# Side-chain replacements in a minibinder against an Ignavibacteria cupin

A protein surface that mixes charged groups, hydrophobic side chains and exposed backbone poses a problem of compensation: a binder must cover the greasy parts while replacing the hydrogen bonds that polar groups lose to displaced water. Here that surface belonged to a cupin domain-containing protein from Ignavibacteria.

Target sequence: MVKRFYKTLSVNNFRKTSMATNSRHLALEIIGRLAKNEKIESFAAELQNNLQESSEQFLWKTLNKHLDKRDLENEFRSAWMFVLRKNTPSEAHYHPNSTQYTAIIKGDGTCEIGGEKITLQKFDPSMITTLYVIDQGVSHEFFPGDEDLVVLSLHTVAPEELIEINCSLDKKRNYQ

The starting binder, a largely helical chain of 64 residues: MSQDERQLKAEFAEVSPAMGELFDVLKAEGMSLDNRYNALFDVMELGEGATDDDVDALVDKYRA

Predicted starting complex, target first:
Amino acid sequence: MVKRFYKTLSVNNFRKTSMATNSRHLALEIIGRLAKNEKIESFAAELQNNLQESSEQFLWKTLNKHLDKRDLENEFRSAWMFVLRKNTPSEAHYHPNSTQYTAIIKGDGTCEIGGEKITLQKFDPSMITTLYVIDQGVSHEFFPGDEDLVVLSLHTVAPEELIEINCSLDKKRNYQ
Amino acid sequence: MSQDERQLKAEFAEVSPAMGELFDVLKAEGMSLDNRYNALFDVMELGEGATDDDVDALVDKYRA
Repeated sequence: MVKRFYKTLSVNNFRKTSMATNSRHLALEIIGRLAKNEKIESFAAELQNNLQESSEQFLWKTLNKHLDKRDLENEFRSAWMFVLRKNTPSEAHYHPNSTQYTAIIKGDGTCEIGGEKITLQKFDPSMITTLYVIDQGVSHEFFPGDEDLVVLSLHTVAPEELIEINCSLDKKRNYQ
Repeated sequence: MSQDERQLKAEFAEVSPAMGELFDVLKAEGMSLDNRYNALFDVMELGEGATDDDVDALVDKYRA
């Protein structure tokens, strides 16, 4: 017999919404709308083609112009597409000034977040585990599989303010 | 326990101790992390007039 403990709990005494829980839910909704935007496939294709002509490990495009105006009335200040070259680690880095909400829309692979190794799953808005939340200062590295990895991300700072610090070289990157 | 699971439990426990306890109860019943999140998010949105049976009905929605 499965023992049920929650019937002895009063969940109706006090309710307040956790700000962190609301942020995760809102990120699912915003990323879900971005992933369905008709231009997303062409942006991904353009970045993938440009990556073939580049020696870079990844390329990016900001997507702020494709957010609803109201999506920027909260803690999210920027949206991004990254395309990471297949079979090429992204190098470990962190963002000292931003919390990152990240979803995979194409490709496969693994990532390491704060020392934890994770098998990446394609974004599904009904599955919170397909939204990867990376707190400020937390080291992360992506390991794309046999396909280029197409990633949508939200950040809590404006595009021109986002700081990236490479963990191995302690180098700073600014995005243009 | 993964970092995601640890963080999600802490977030629900911040809403109320009862929510943190329900998170653990549903885990002990074998409910996946995704389904626990969806169930508890819906429970969190219940109005003040909701009963324990309303909570049970919401949670049952996510029992596969």

All structures and binding effects described here were computed, and none is an experimental observation.

## Step 1: E11K/V15I

E11K/V15I left predicted binding unchanged. Reversing the charge in binder helix 1 removed the salt bridge to target R24, but the binder shifted and both new side chains met target M19, perhaps in compensation. The starting design remained the running best.

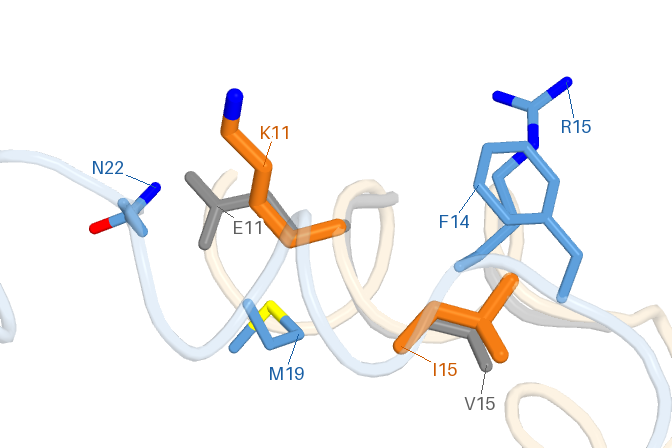
E11K/V15I near target M19 and N22, with the old binder overlaid on the new pose, old side chains gray, new ones orange and target residues blue. The close-ups each come from a single predicted structure, whose polar contacts are dashed; the text counts only contacts that most of the models share.

## Step 2: Q7M/E11M/R63Y

Q7M/E11M/R63Y was predicted to be neutral and was not kept. Binder position 7 exchanged hydrogen bonds to target R24 and D135 for packing against V133, while position 11 lost its contacts and position 63 stayed peripheral. The salt bridge again seemed dispensable.

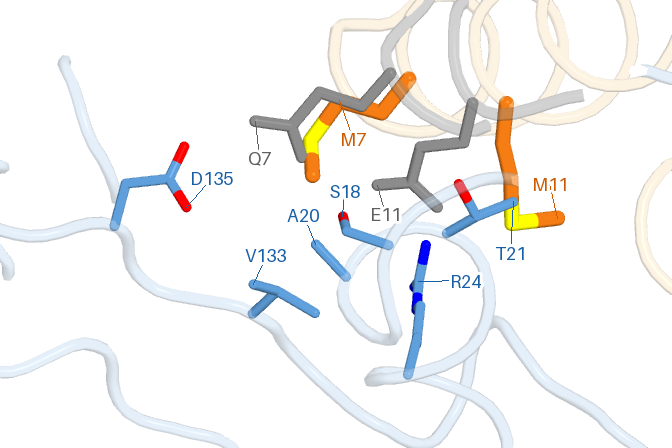
Q7M/E11M near target R24, V133 and D135.

## Step 3: V15I/R63K

V15I/R63K made no appreciable difference in silico and was dropped. The larger isoleucine reached target T17 as well as S18, while the lysine gave up only a glancing contact with target Y6.

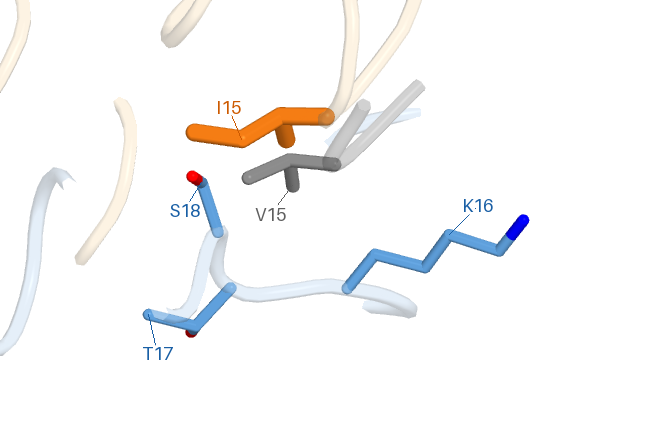
V15I beside target T17 and S18.

## Step 4: L8M/E29R/F41H

L8M/E29R/F41H improved predicted binding and became the running best. Binder F41 had rested against target T21 and H25; histidine kept a ring against H25 and added a hydrogen bond to it. The methionine reached target I128 as well as R24, while the arginine found no lasting partner. The pose also moved, and no single replacement could be credited.

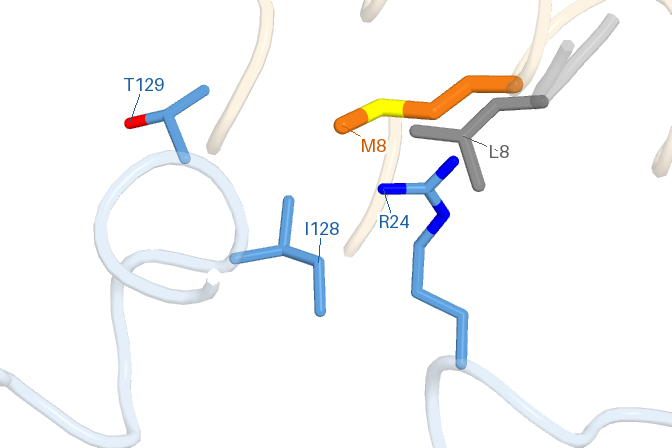
L8M near target R24 and I128.

## Step 5: Q3M/D4Q

The calculation favored Q3M/D4Q, and both replacements joined the running best. Binder M3 kept the backbone hydrogen bond to target E116 and settled against I113 and I118, natural partners for a nonpolar side chain. Binder position 4 traded a salt bridge with target R24 for hydrogen bonds to the T129 and L131 backbone, plus packing against T129 and Y132. Together they plausibly secured the start of helix 1.

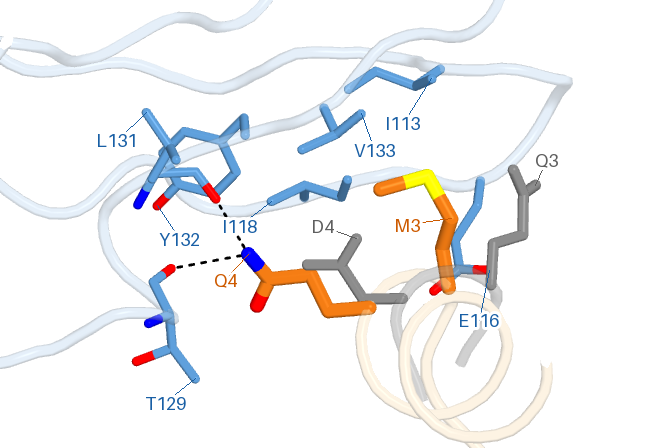
Q3M/D4Q among target I113, I118, T129 and Y132.

## Step 6: A18G/Y37P/D56Y

A18G/Y37P/D56Y was strongly disfavored by the calculation, which found no reliable binding arrangement. Binder Y37 had lain against target R24, H25 and I128 and bonded to the T21 and H25 backbone. Proline could not reproduce that and, like glycine, tends to destabilize helices. The other replacements also put contacts with target F14 and K3 at risk.

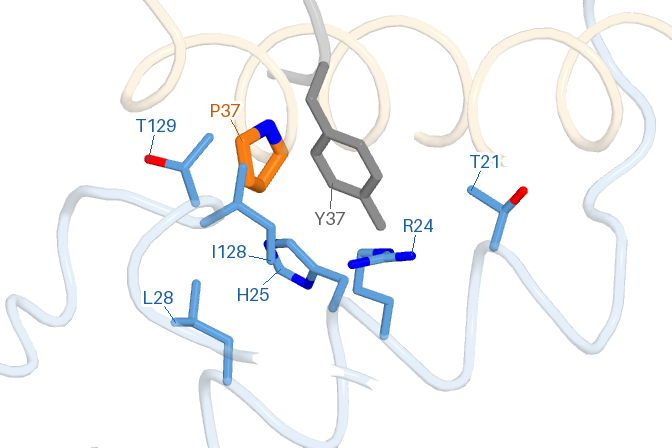
Y37P overlaid on the earlier pose, near target R24, H25 and I128.

## Step 7: E11Q/Y37S/D53E

Predicted binding was reduced by E11Q/Y37S/D53E. Serine only grazed target H25 and I128, glutamine swapped the salt bridge to target R24 for a hydrogen bond to N22, and binder position 53 remained unengaged. Since losing binder E11 had been tolerated earlier, the missing tyrosine ring was the likelier cause.

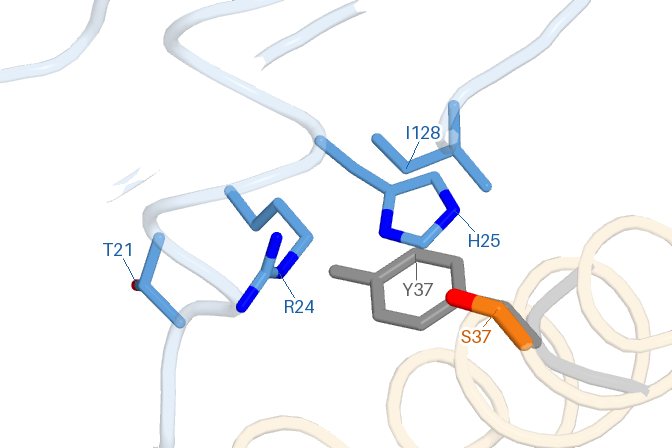
Y37S near target H25 and I128.

## Step 8: L33D/V43T

L33D/V43T was neutral in the calculation, leaving the step 5 design as the running best. The polar side chains loosened contacts with target T129 and F14, respectively, suggesting that neither original contact was essential.

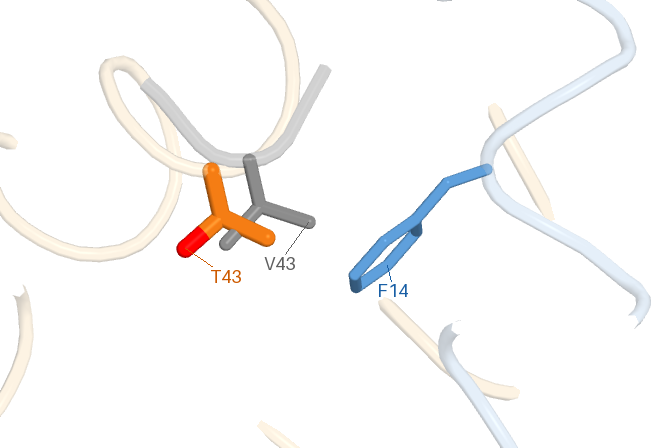
V43T beside target F14.

## Step 9: Q4I/L33Q

Q4I/L33Q underperformed badly in silico. Isoleucine still touched target Y132 but could not make glutamine's hydrogen bonds to the target backbone, while binder Q33 retained contact with target T129. A nonpolar group beside unsatisfied backbone may have been costly, although neither replacement was tried alone.

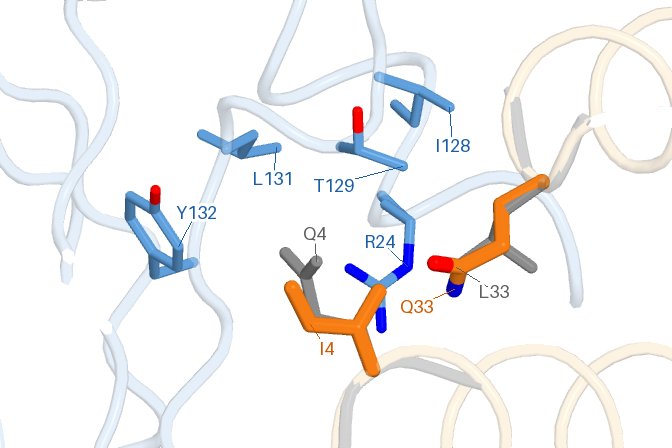
Q4I/L33Q near target T129, L131 and Y132.

## Step 10: A18H/R29I/A50W

With A18H/R29I/A50W, predicted binding was unchanged, as was the running best. Binder position 18 moved from target F14 to L9, tryptophan took up F14, and isoleucine reached target V2. The extra hydrophobic contact brought no evident gain.

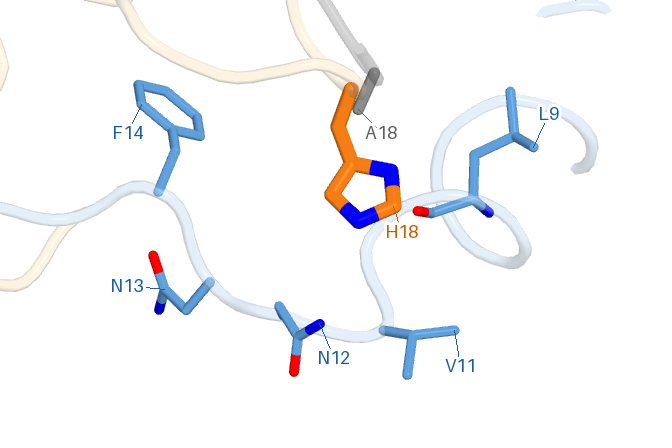
A18H near target L9 and F14.

## Step 11: D34F/D56R

D34F/D56R was predicted to be severely deleterious, and the binder could not be placed with confidence. Binder D34 had hydrogen-bonded to the backbone of target I128 and T129 and to the T129 hydroxyl, which a phenyl ring cannot do. Arginine near target K3 may have added repulsion.

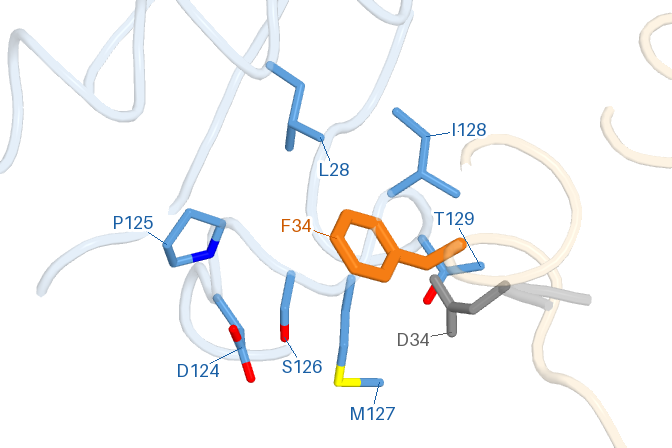
D34F overlaid on the earlier pose, near target M127, I128 and T129.

## Step 12: M3V/V25A/A50V

M3V/V25A/A50V roughly matched the running best in silico and was not adopted. Binder V3 kept target I118 but lost I113, and binder A25 let go of target F5. In the shifted pose, binder V50 paired its backbone with that of target Y6, possibly offsetting those losses.

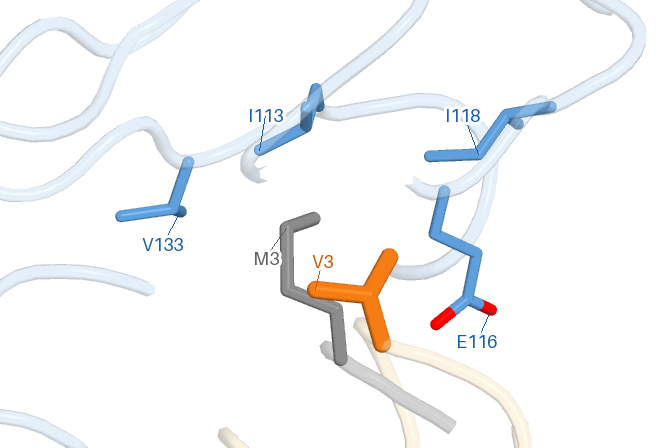
M3V near target I113, E116 and I118.

## Step 13: M3R/E11Q/D34E

M3R/E11Q/D34E sharply reduced predicted binding. Arginine lost target I118 but formed a salt bridge with D135, glutamine held target R24 by a hydrogen bond, and glutamate preserved the aspartate's hydrogen bonds. Binder Q4 and Y37 each lost some contact as the pose moved, but these changes did not readily explain so large a drop.

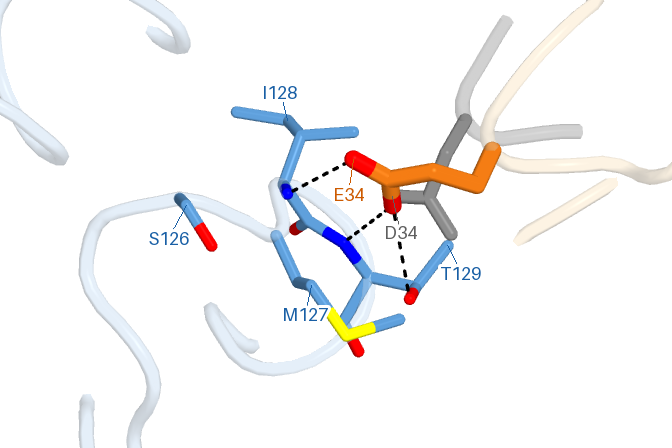
D34E beside target M127, I128 and T129.

## Step 14: E11V/M19Q/V25G

The calculation heavily disfavored E11V/M19Q/V25G. The replacements removed, in order, the salt bridge to target R24 and packing against target F14 and F5. The bridge and the F5 contact had been lost harmlessly before, so cumulative losses, or helices weakened by valine and glycine, seemed more plausible causes.

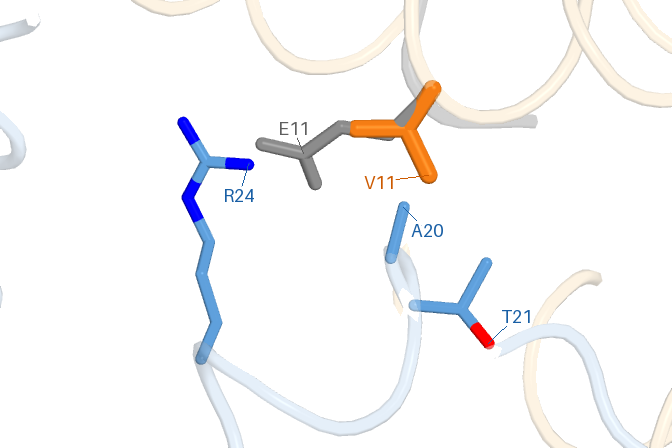
E11V near target A20, T21 and R24.

## Step 15: Q4A/L33R/L46K

Q4A/L33R/L46K underperformed by a wide margin in silico, yielding no trustworthy complex. Alanine lacked the amide that had bonded to target T129 and L131. Positive charges also replaced leucines near target T129 and R15, so the cause remained unresolved.

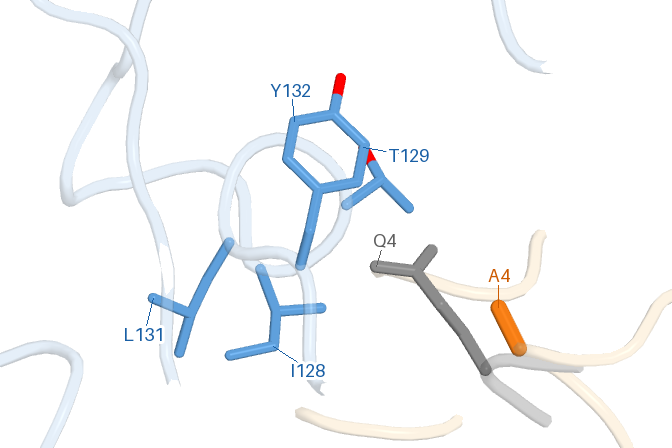
Q4A near target T129, L131 and Y132.

## Step 16: Q4T/D52T

Q4T/D52T was predicted to be neutral, so the step 5 design stood. Binder T4 lost the glutamine's hydrogen bonds, while binder T52 gained packing against target Y6 and S10. Either the changes balanced, or those bonds mattered less than steps 9 and 15 had suggested.

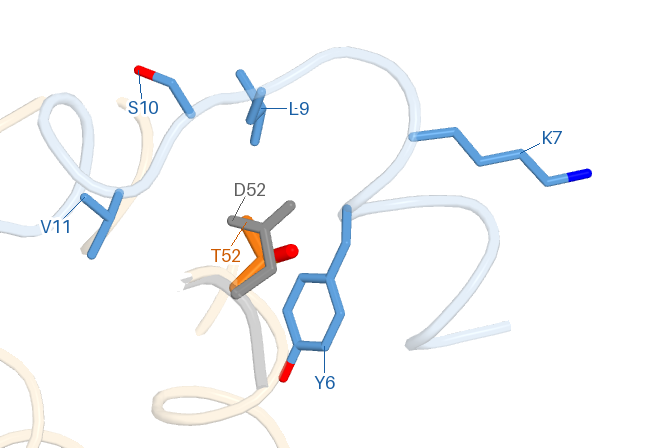
D52T near target Y6 and S10.

## Step 17: M8L/L46A

M8L/L46A outperformed the running best in silico and replaced it. Locally, both replacements shed contact: the restored leucine kept target R24 but lost I128, and alanine no longer brushed target R15. The gain may have come from the accompanying shift in pose, which brought binder E14 against target M19 and the A20 backbone, and binder S16 to the backbone of target K7.

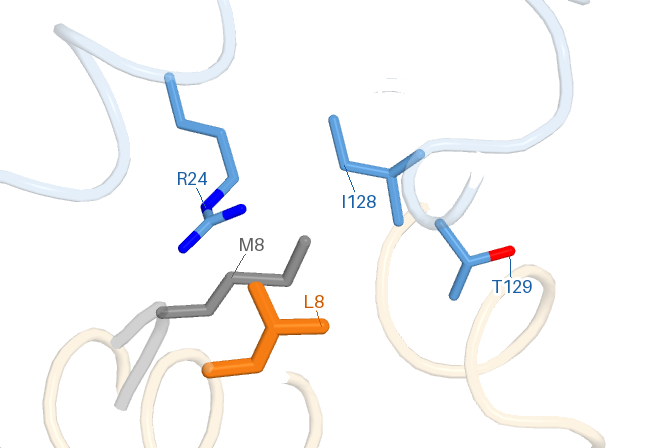
M8L near target R24 and I128.

## The design carrying Q3M/D4Q/E29R/F41H/L46A

The step 17 design was the best overall, with a confidently modelled interface and predicted binding greatly improved over the start.

Final sequence: MSMQERQLKAEFAEVSPAMGELFDVLKARGMSLDNRYNALHDVMEAGEGATDDDVDALVDKYRA

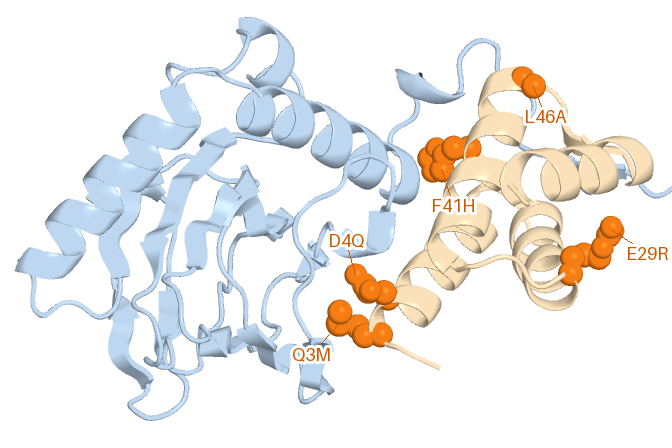
The final complex, with the target pale blue, the binder pale orange and side chains that differ from the start as orange spheres.

## What the predictions favor for this target

On binder helix 1, the predictions favored a nonpolar residue at position 3, facing target I113, and a polar one at position 4, near target T129. Methionine and glutamine were retained, while valine and threonine were tolerated in combination with other replacements. Binder Q7 and E11 engaged target R24, although the starting design could spare those bonds.

On binder helix 3, they favored aspartate at 34 for the backbone of target I128 and T129, tyrosine at 37 across target R24 and I128, and histidine at 41, which finally packed against target H25 and hydrogen-bonded to R15 and T21. Nonpolar side chains of binder helix 2 covered target Y6, while binder E48, A50 and D52 paired backbone to backbone with target T8, Y6 and R4.

The disfavored designs replaced binder D34, even conservatively, removed the Y37 ring, made position 4 nonpolar, or put glycine or proline into helices. Each such change came with others, so these are patterns to avoid rather than isolated causes. Overall, the predictions favored polar groups matched to the target's exposed backbone and supported by hydrophobic packing; added bulk alone did not ensure a gain.